# Shaping a nanobody against a bacterial thioredoxin family protein

The target was a bacterial thioredoxin family protein.

Target sequence: MPEEETGPVIKILGPGCPNCRRLEELVMEVLAELNLAVAVETVKDINEIAAHGVFGTPALIINKEIKVMGKVPGREALKEWLSGLHA

Starting nanobody, numbered sequentially along the chain: QVQLQQSGGGLVQAGGSLRLSCAASGRSFSTRPMGWFRQAPGKEREFVGGIGPINGYTTYADSVRGRFTISRDDAKATVYLQMNSLKPEDTAVYYCATIEDVPYYYEEDVTIIWGQGTQVTVSS

Predicted starting complex, target first:
């Protein structure tokens, strides 16, 4: 089996709300800016979202660590987090 | 009308361990996500970690991953936080939490039900 750092490392949890879409867009924009080809998984099923033990959406998980919950992060914070991928 | 009763906590030396418990009253514990937040003096309450129903999948904040473990016992309607390798910066009031309604998908308007809070103090 592949290790986590070689497969999808980014999850966006959210049922498609406006902030969930904005988080998806921001993540894609920053990945493009950093020229990173990293898999992004979107979880929209409410039962699957609840199964992750989160208390709000959108939620952003990078390398199995929750980075934000219930809000969209600032671009600079997101850029810092994503810069650590594929150094 | 879910109520959360916390226990555990106290004073512990750096490097030590502590286990917090949170018993839920009311219906449907086994279908609810459970979790822990903490609030240090002068800071906002922050998410520590959560555990989902059914599969018991856990999600942790960066600052505690690898040191803290969340588990649940559906028969006792209780969630636990095992804290290992404690550091002075872990000093905070710890709050057990769940979500009032399922399904939920509201962003910042999710209604969270809180426990009464348990002080954890880590001395160096």
């Amino acid at each position: 089996m592949p290790e986590e750092e070689t497969g999808p490392v980014i999850k966006i949890l959210g049922p498609g709300c406006p902030n969930c879409r904005r988080l998806e867009e921001l993540v894609m924009e920053v990945l493009a800016e950093l020229n990173l080809a990293v898999a992004v998984e979107t979880v929209k099923d409410i039962n699957e979202i609840a199964a992750h033990g989160v208390f709000g959406t959108p939620a952003l998980i990078i390398n199995k660590e929750i980075k934000v919950m219930g809000k969209v992060p600032g671009r600079e914070a997101l850029k810092e987090w994503l810069s650590g991928l594929h150094a | 009308q879910v109520q959360l009763q916390q226990s555990g906590g106290g004073l512990v030396q750096a490097g030590g361990s502590l286990r917090l418990s949170c018993a839920a009253s009311g219906r449907s514990f086994s279908t609810r996500p459970m979790g822990w937040f903490r609030q240090a003096p002068g800071k906002e309450r922050e998410f520590v970690g959560g555990i989902g129903p059914i599969n018991g999948y856990t999600t942790y904040a960066d600052s505690v991953r690898g040191r803290f473990t969340i588990s649940r016992d559906d028969a006792k309607a209780t969630v636990y936080l095992q804290m290992n390798s404690l550091k002075p910066e872990d000093t905070a009031v710890y709050y057990c939490a769940t979500i009032e309604d399922v399904p939920y998908y509201y962003e910042e308007d999710v209604t969270i039900i809180w426990g009464q809070g348990t002080q954890v103090t880590v001395s160096s």

All structures and effects of sequence changes were inferred computationally, not measured.

## Round 1

In Ile99Tyr/Tyr105Val/Glu108Tyr, binder Ile99 had rested on target Phe55 and binder Tyr105 on target Pro15 and Ile46, while binder Glu108 lacked a steady partner. With these replacements, the predicted hold loosened. No reliable pose emerged; disturbed hydrophobic packing was one possible cause. The starting design remained the incumbent, or best so far.

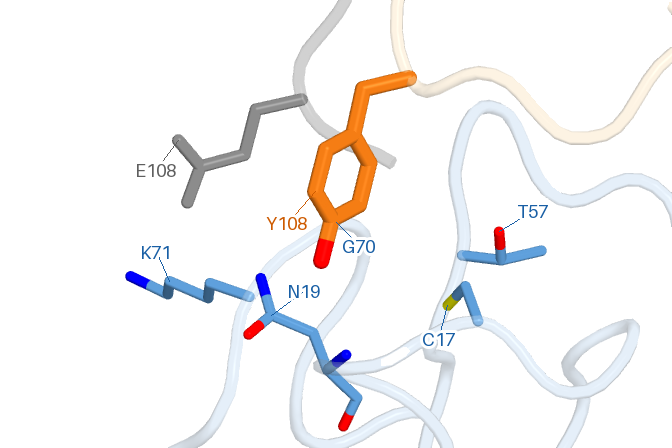
Glu108Tyr is overlaid on the starting pose, with the old side chain gray, the new one orange, and target residues including Asn19 and Gly70 blue. Each close-up shows one of several predicted models, with close polar atoms joined by dashes; the description keeps to bonds found in a majority of the models.

## Round 2

Pro33Tyr/Tyr57His replaced residues lying against target Gly53 and His52, respectively. The computed outcome was a loss of binding. The pose was uncertain, but tyrosine may have been too large for the space proline occupied.

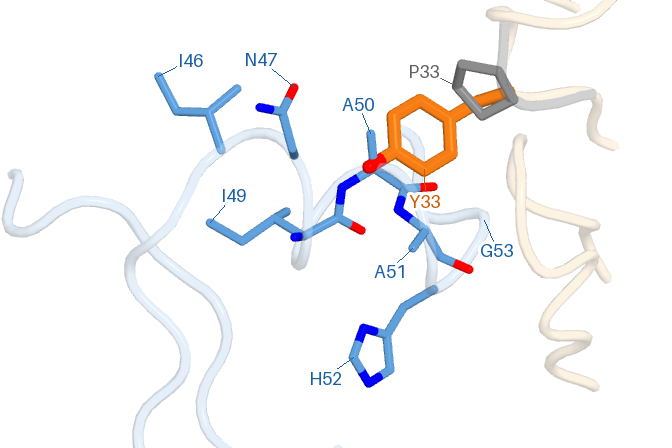
Pro33Tyr is overlaid near target Ala50, His52 and Gly53.

## Round 3

Pro53Glu/Ile99Met/Tyr105Gly altered the binder's contacts with target Ala50, Phe55, and the Pro15 and Ile46 patch, respectively. It was expected to lower affinity. Without a dependable pose, loss of the tyrosine ring's packing was only a plausible explanation.

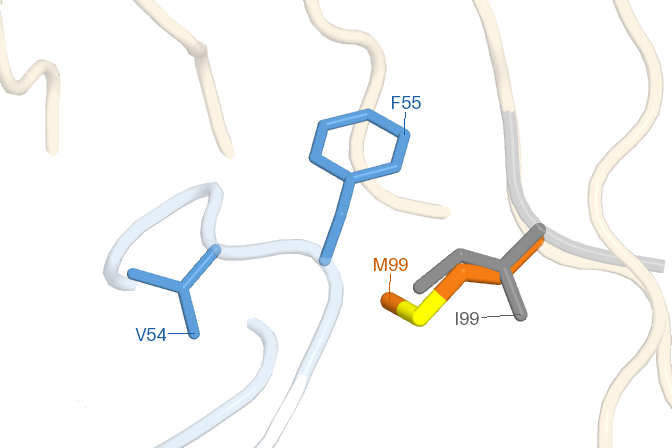
Ile99Met is superimposed beside target Val54 and Phe55.

## Round 4

Gly35Leu/Val110Phe enlarged residues that grazed target Phe55, the valine also brushing target Gly56. The variant was predicted to hold more loosely than the incumbent. Its placement was unresolved, perhaps because added bulk crowded the target's aromatic ring.

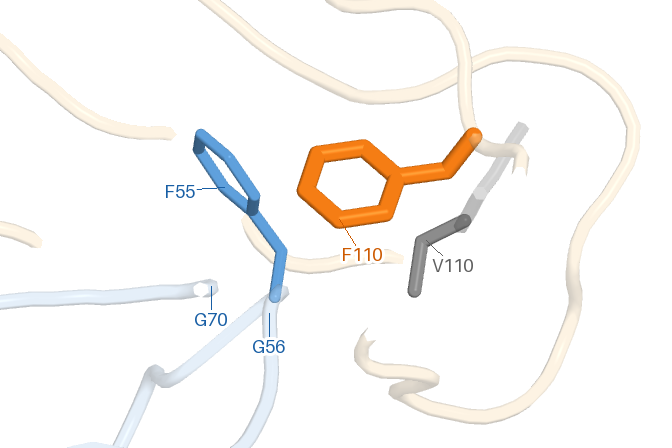
Val110Phe appears with target Phe55, Gly56 and Gly70.

## Round 5

In Gly52Arg/Ile99Trp/Tyr106Leu, the glycine had skimmed target Ala50, Ala51 and Gly53, the isoleucine had pressed on target Phe55, and the tyrosine had brushed target Gly56 and Thr57. The combination hurt modelled binding. No clear pose resulted, and arginine and tryptophan may both have lacked room.

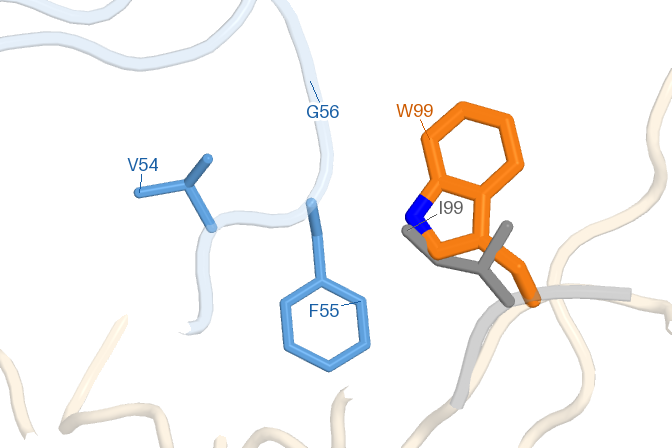
Ile99Trp is overlaid beside target Val54, Phe55 and Gly56.

## Round 6

Gly35Trp/Gly50Asn/Gly52Leu replaced glycines that lightly touched the target, the first at Phe55 and the others along its Ala50 to Gly53 stretch. The variant was a worse predicted binder than the incumbent. It found no convincing position, possibly because those glycines had allowed a close approach.

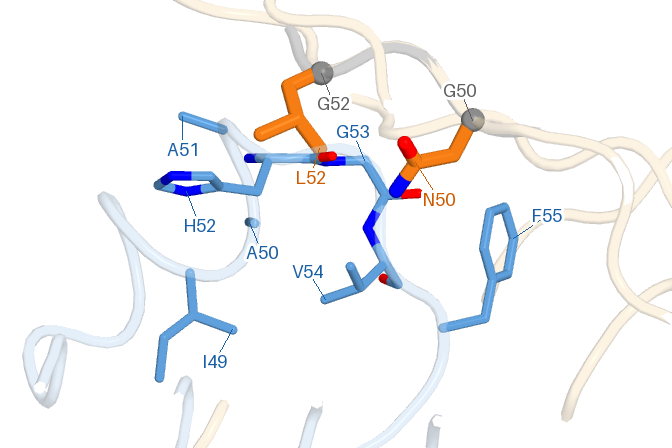
Gly52Leu and Gly50Asn are superimposed along target Ile49 to Phe55.

## Round 7

Gly52Ser/Tyr57Arg/Glu107Tyr changed the glycine near target Ala51 and the residues resting on target His52 and Cys17. With these present, the modelled grip weakened. The pose was unreliable, so contacts could not explain the loss.

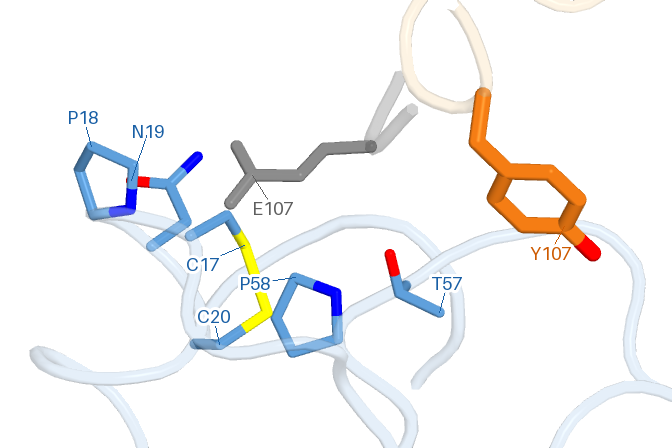
Glu107Tyr is overlaid near target Cys17, Asn19 and Cys20.

## Round 8

Gly50Lys/Gly52His/Ile112Thr replaced glycines skirting target Gly53 and an isoleucine packed against target Phe55. The predicted outcome was a large loss. No trustworthy pose remained; crowding and a less hydrophobic partner for target Phe55 could both have contributed.

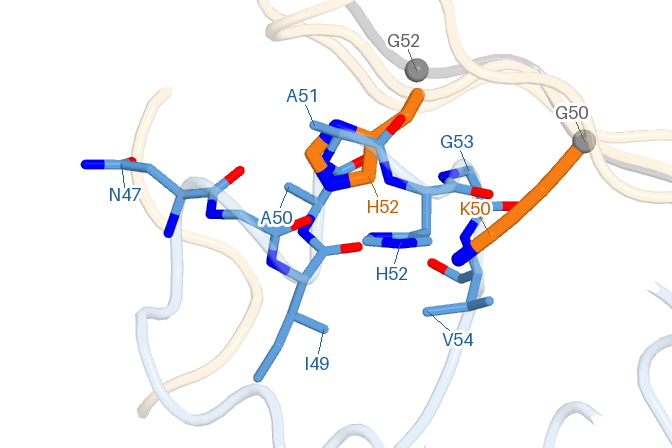
Gly50Lys and Gly52His are overlaid along target Asn47 to Val54.

## Round 9

In Thr59Gln/Val102Leu/Thr111Tyr, only binder Thr59 had steady contacts, hydrogen bonding to the backbone of target His52 and leaning on target Ile66. The replacements were expected to raise affinity, and the variant became the incumbent.

Binder Gln59 kept the hydrogen bond but lost the packing, while binder Leu102 reached target Ala50. Binder Tyr111 found no steady partner, and binder Glu107 stopped packing against target Cys17. Leucine's longer hydrophobic reach may have helped, although its effect was not isolated.

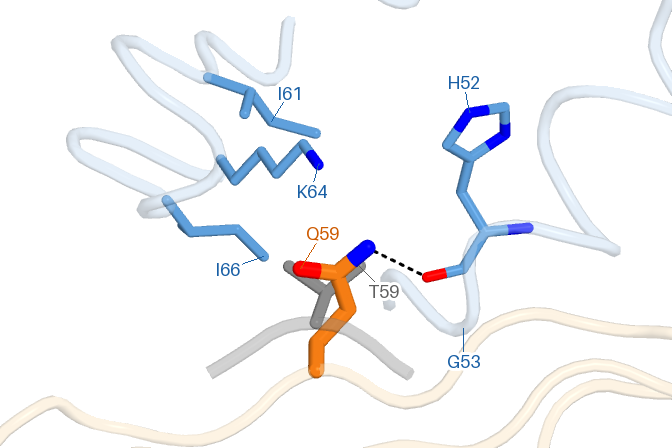
Thr59Gln appears with target His52, Gly53 and Ile66.

## Round 10

Pro33Asp/Tyr57Arg/Gln59Lys replaced the proline on target Gly53 and residues hydrogen bonded to the target backbone at Ala51 and His52. The variant was predicted to hold far more loosely than the incumbent. Its pose was uncertain, but burying new charges against this largely uncharged stretch was plausibly costly.

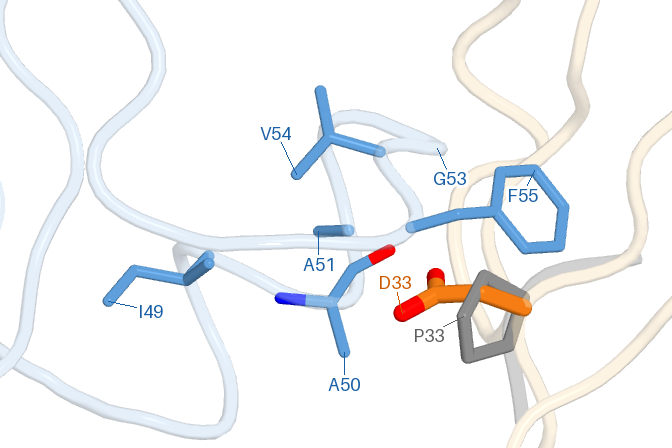
Pro33Asp is superimposed near target Ala50, Gly53 and Phe55.

## Round 11

In Pro53Phe/Leu102Ile/Glu108Pro, the proline had grazed target Ala50 and Ala51, the leucine had rested on target Ala50, and the glutamate had brushed target Gly70. The combination greatly hurt computed binding. With no secure pose, altered loop shapes were one possible explanation.

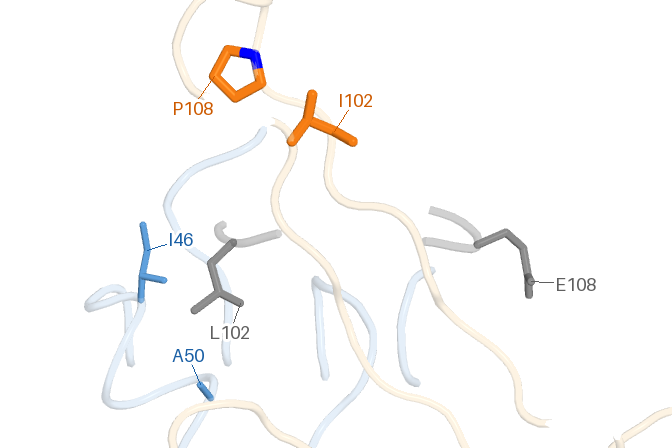
Leu102Ile and Glu108Pro are overlaid with target Ile46 and Ala50.

## Round 12

Gly35Asp/Ile51Arg/Asp109Thr changed residues in slight contact with target Phe55 and Gly53, plus an aspartate with no steady target partner. The variant was a much worse predicted binder. Its placement was unclear; charge beside the target's ring, or within the nanobody's own fold, may have been unfavorable.

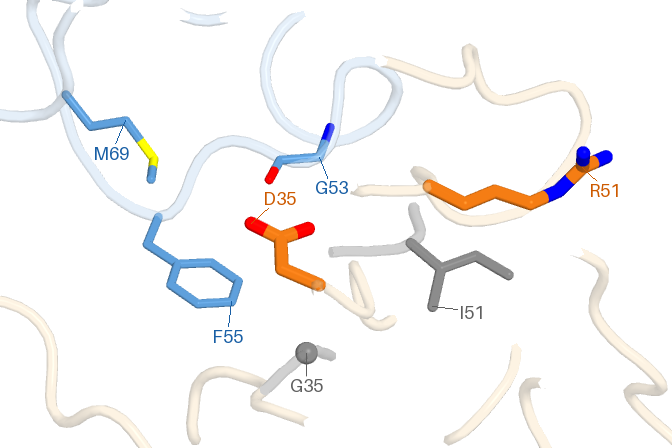
Gly35Asp and Ile51Arg appear with target Gly53, Phe55 and Met69.

## Round 13

Gly52Arg/Gly56Phe/Tyr104Phe replaced glycines grazing target Ala51 and a tyrosine without lasting target contact. With these replacements, the predicted hold loosened sharply. No reliable pose emerged, and the binder's CDR2 loop may have needed glycine's small size or backbone freedom.

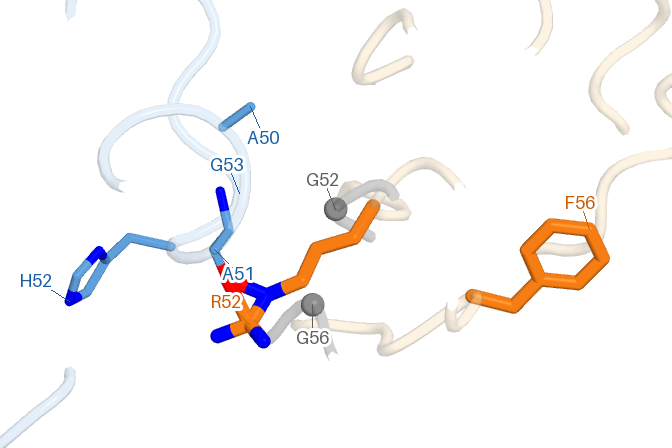
Gly52Arg and Gly56Phe appear along target Ala50 to Gly53.

## Round 14

Thr98Phe/Tyr104Glu changed a threonine that scarcely touched target Phe55 and the same unengaged tyrosine. The computed outcome was a gain, making this the incumbent.

Binder Phe98 still only grazed target Phe55, and binder Glu104 had no steady partner. Elsewhere, binder Pro33 gained packing against target Phe55, and binder Asp62 formed a salt bridge with target Lys67. The replaced residues' own contacts did not explain the gain, suggesting an indirect adjustment of fit.

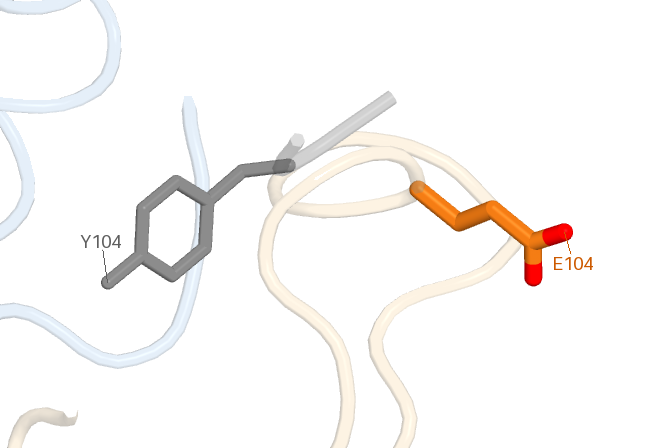
Tyr104Glu is shown with the old binder laid onto the new pose and no target residue near enough to draw.

## Round 15

In Gly52Ser/Ile99Val/Glu107Tyr, the glycine had skimmed target Ala50, Ala51 and Gly53, and the isoleucine had rested on target Phe55. The glutamate by now lay against target Cys17 and Asn19, hydrogen bonding to the latter. The replacements were expected to lower affinity greatly. The pose was unresolved, but crowding by serine, valine's shorter reach or a lost hydrogen bond could have contributed.

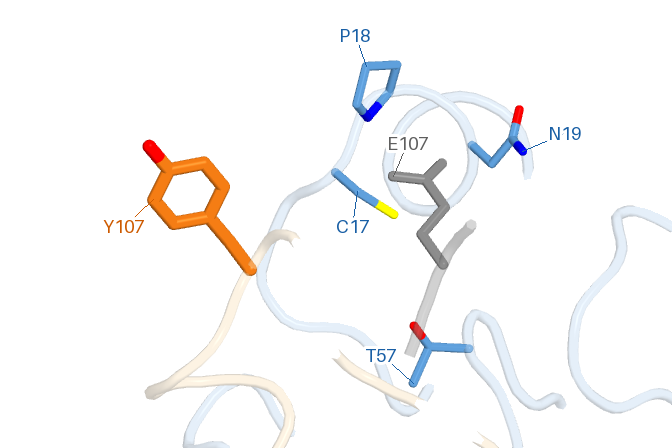
Glu107Tyr is overlaid beside target Cys17, Pro18, Asn19 and Thr57.

## Round 16

Phe98Thr/Pro103Leu/Glu104Tyr reversed round 14 and replaced a proline; of the old residues, only the phenylalanine even grazed the target, at Phe55. The variant was predicted to hold more tightly than the incumbent and took its place.

Binder Leu103 only brushed target Ile46, but binder Leu102 gained packing against target Ile46 and Asn47. Binder Arg65 formed a salt bridge with target Glu65, while binder Glu107 lost its contacts with target Asn19. Because this design differed from the round 9 variant only by Pro103Leu, that replacement accounted for the net gain since then. Removing proline may have freed the CDR3 loop to settle against the target helix.

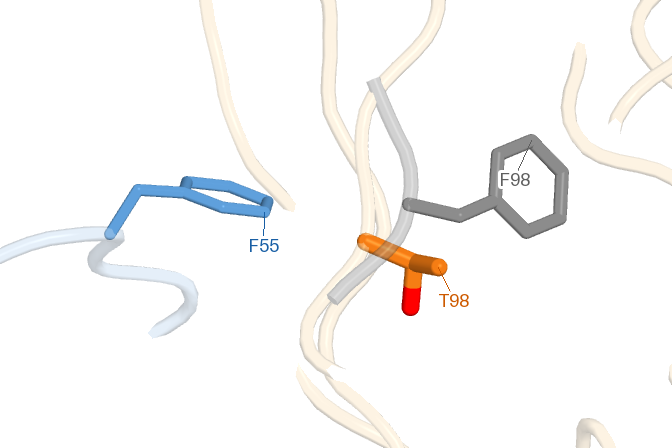
Phe98Thr appears beside target Phe55.

## Round 17

In Gly56Ser/Tyr57Gly/Glu107Ile, the glycine had grazed target Ala51 and the glutamate target Thr57. The tyrosine had lain against target His52 and shared a backbone hydrogen bond with target Ala51. The combination hurt predicted binding.

Binder Ser56 packed against target Ala51 and bonded to its backbone. Binder Gly57 kept its own backbone bond, binder Ile107 still grazed target Thr57, and binder Glu108 gained a hydrogen bond to target Asn19. However, the ring's packing on target His52 disappeared, as did binder Val110's packing on target Phe55 and the salt bridge to target Glu65. These losses apparently outweighed the new hydrogen bonds.

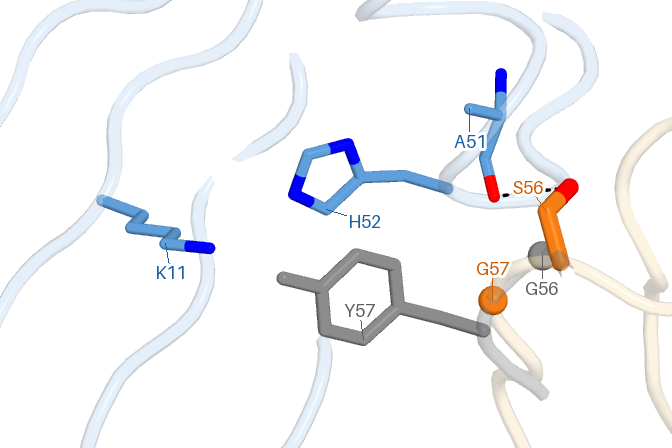
Tyr57Gly and Gly56Ser appear with target Lys11, Ala51 and His52.

## Round 18

Gly52Leu/Gly56Arg/Tyr57Phe replaced glycines skimming target Ala51 and the tyrosine on target His52. The variant was a far worse predicted binder than the incumbent. No dependable pose emerged. Since phenylalanine retained an aromatic ring, the lost glycines were the likelier cause.

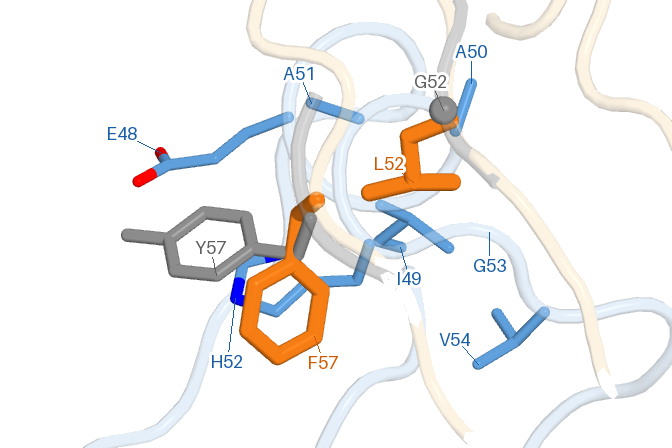
Tyr57Phe and Gly52Leu are overlaid along target Glu48 to Val54.

## What the predictions favored

The best design came from round 16. It carried Thr59Gln/Val102Leu/Pro103Leu/Thr111Tyr and was predicted to bind far better than the start, with a confidently modelled interface.

Final sequence: QVQLQQSGGGLVQAGGSLRLSCAASGRSFSTRPMGWFRQAPGKEREFVGGIGPINGYTQYADSVRGRFTISRDDAKATVYLQMNSLKPEDTAVYYCATIEDLLYYYEEDVYIIWGQGTQVTVSS

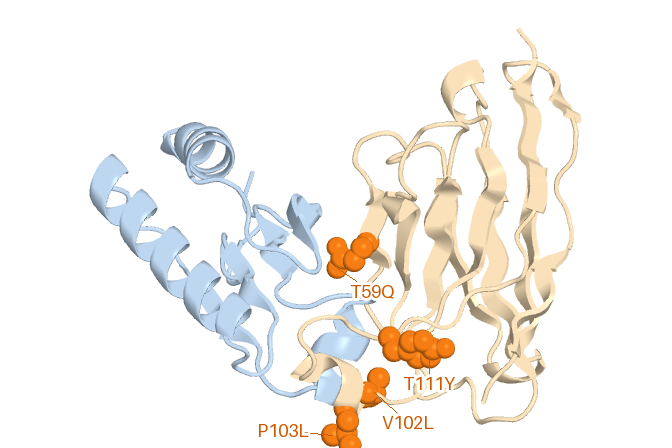
The final complex shows the target in pale blue and the binder in pale orange, with side chains differing from the start as orange spheres.

The predictions favored a hydrophobic cradle for target Phe55, built from binder Phe37, Phe47, Ala97, Ile99, Val110 and Ile112. The target helix around Ile46 and Ala50 suited nonpolar and aromatic partners: binder Pro33, Pro53, Leu102, Tyr105 and Tyr106, with leucine preferred over proline at binder position 103.

Target His52 suited a ring at binder position 57 and a neutral hydrogen bonding side chain at 59. Binder Asp62 and Arg65 supplied complementary charges for target Lys67 and Glu65.

The predictions disfavored variants that enlarged binder Gly35, Gly50, Gly52 or Gly56, replaced binder Tyr57 or Ile99, or added charge facing target Ala50 to Gly53. Those replacements always came in combinations, so they marked patterns to avoid without establishing individual causes.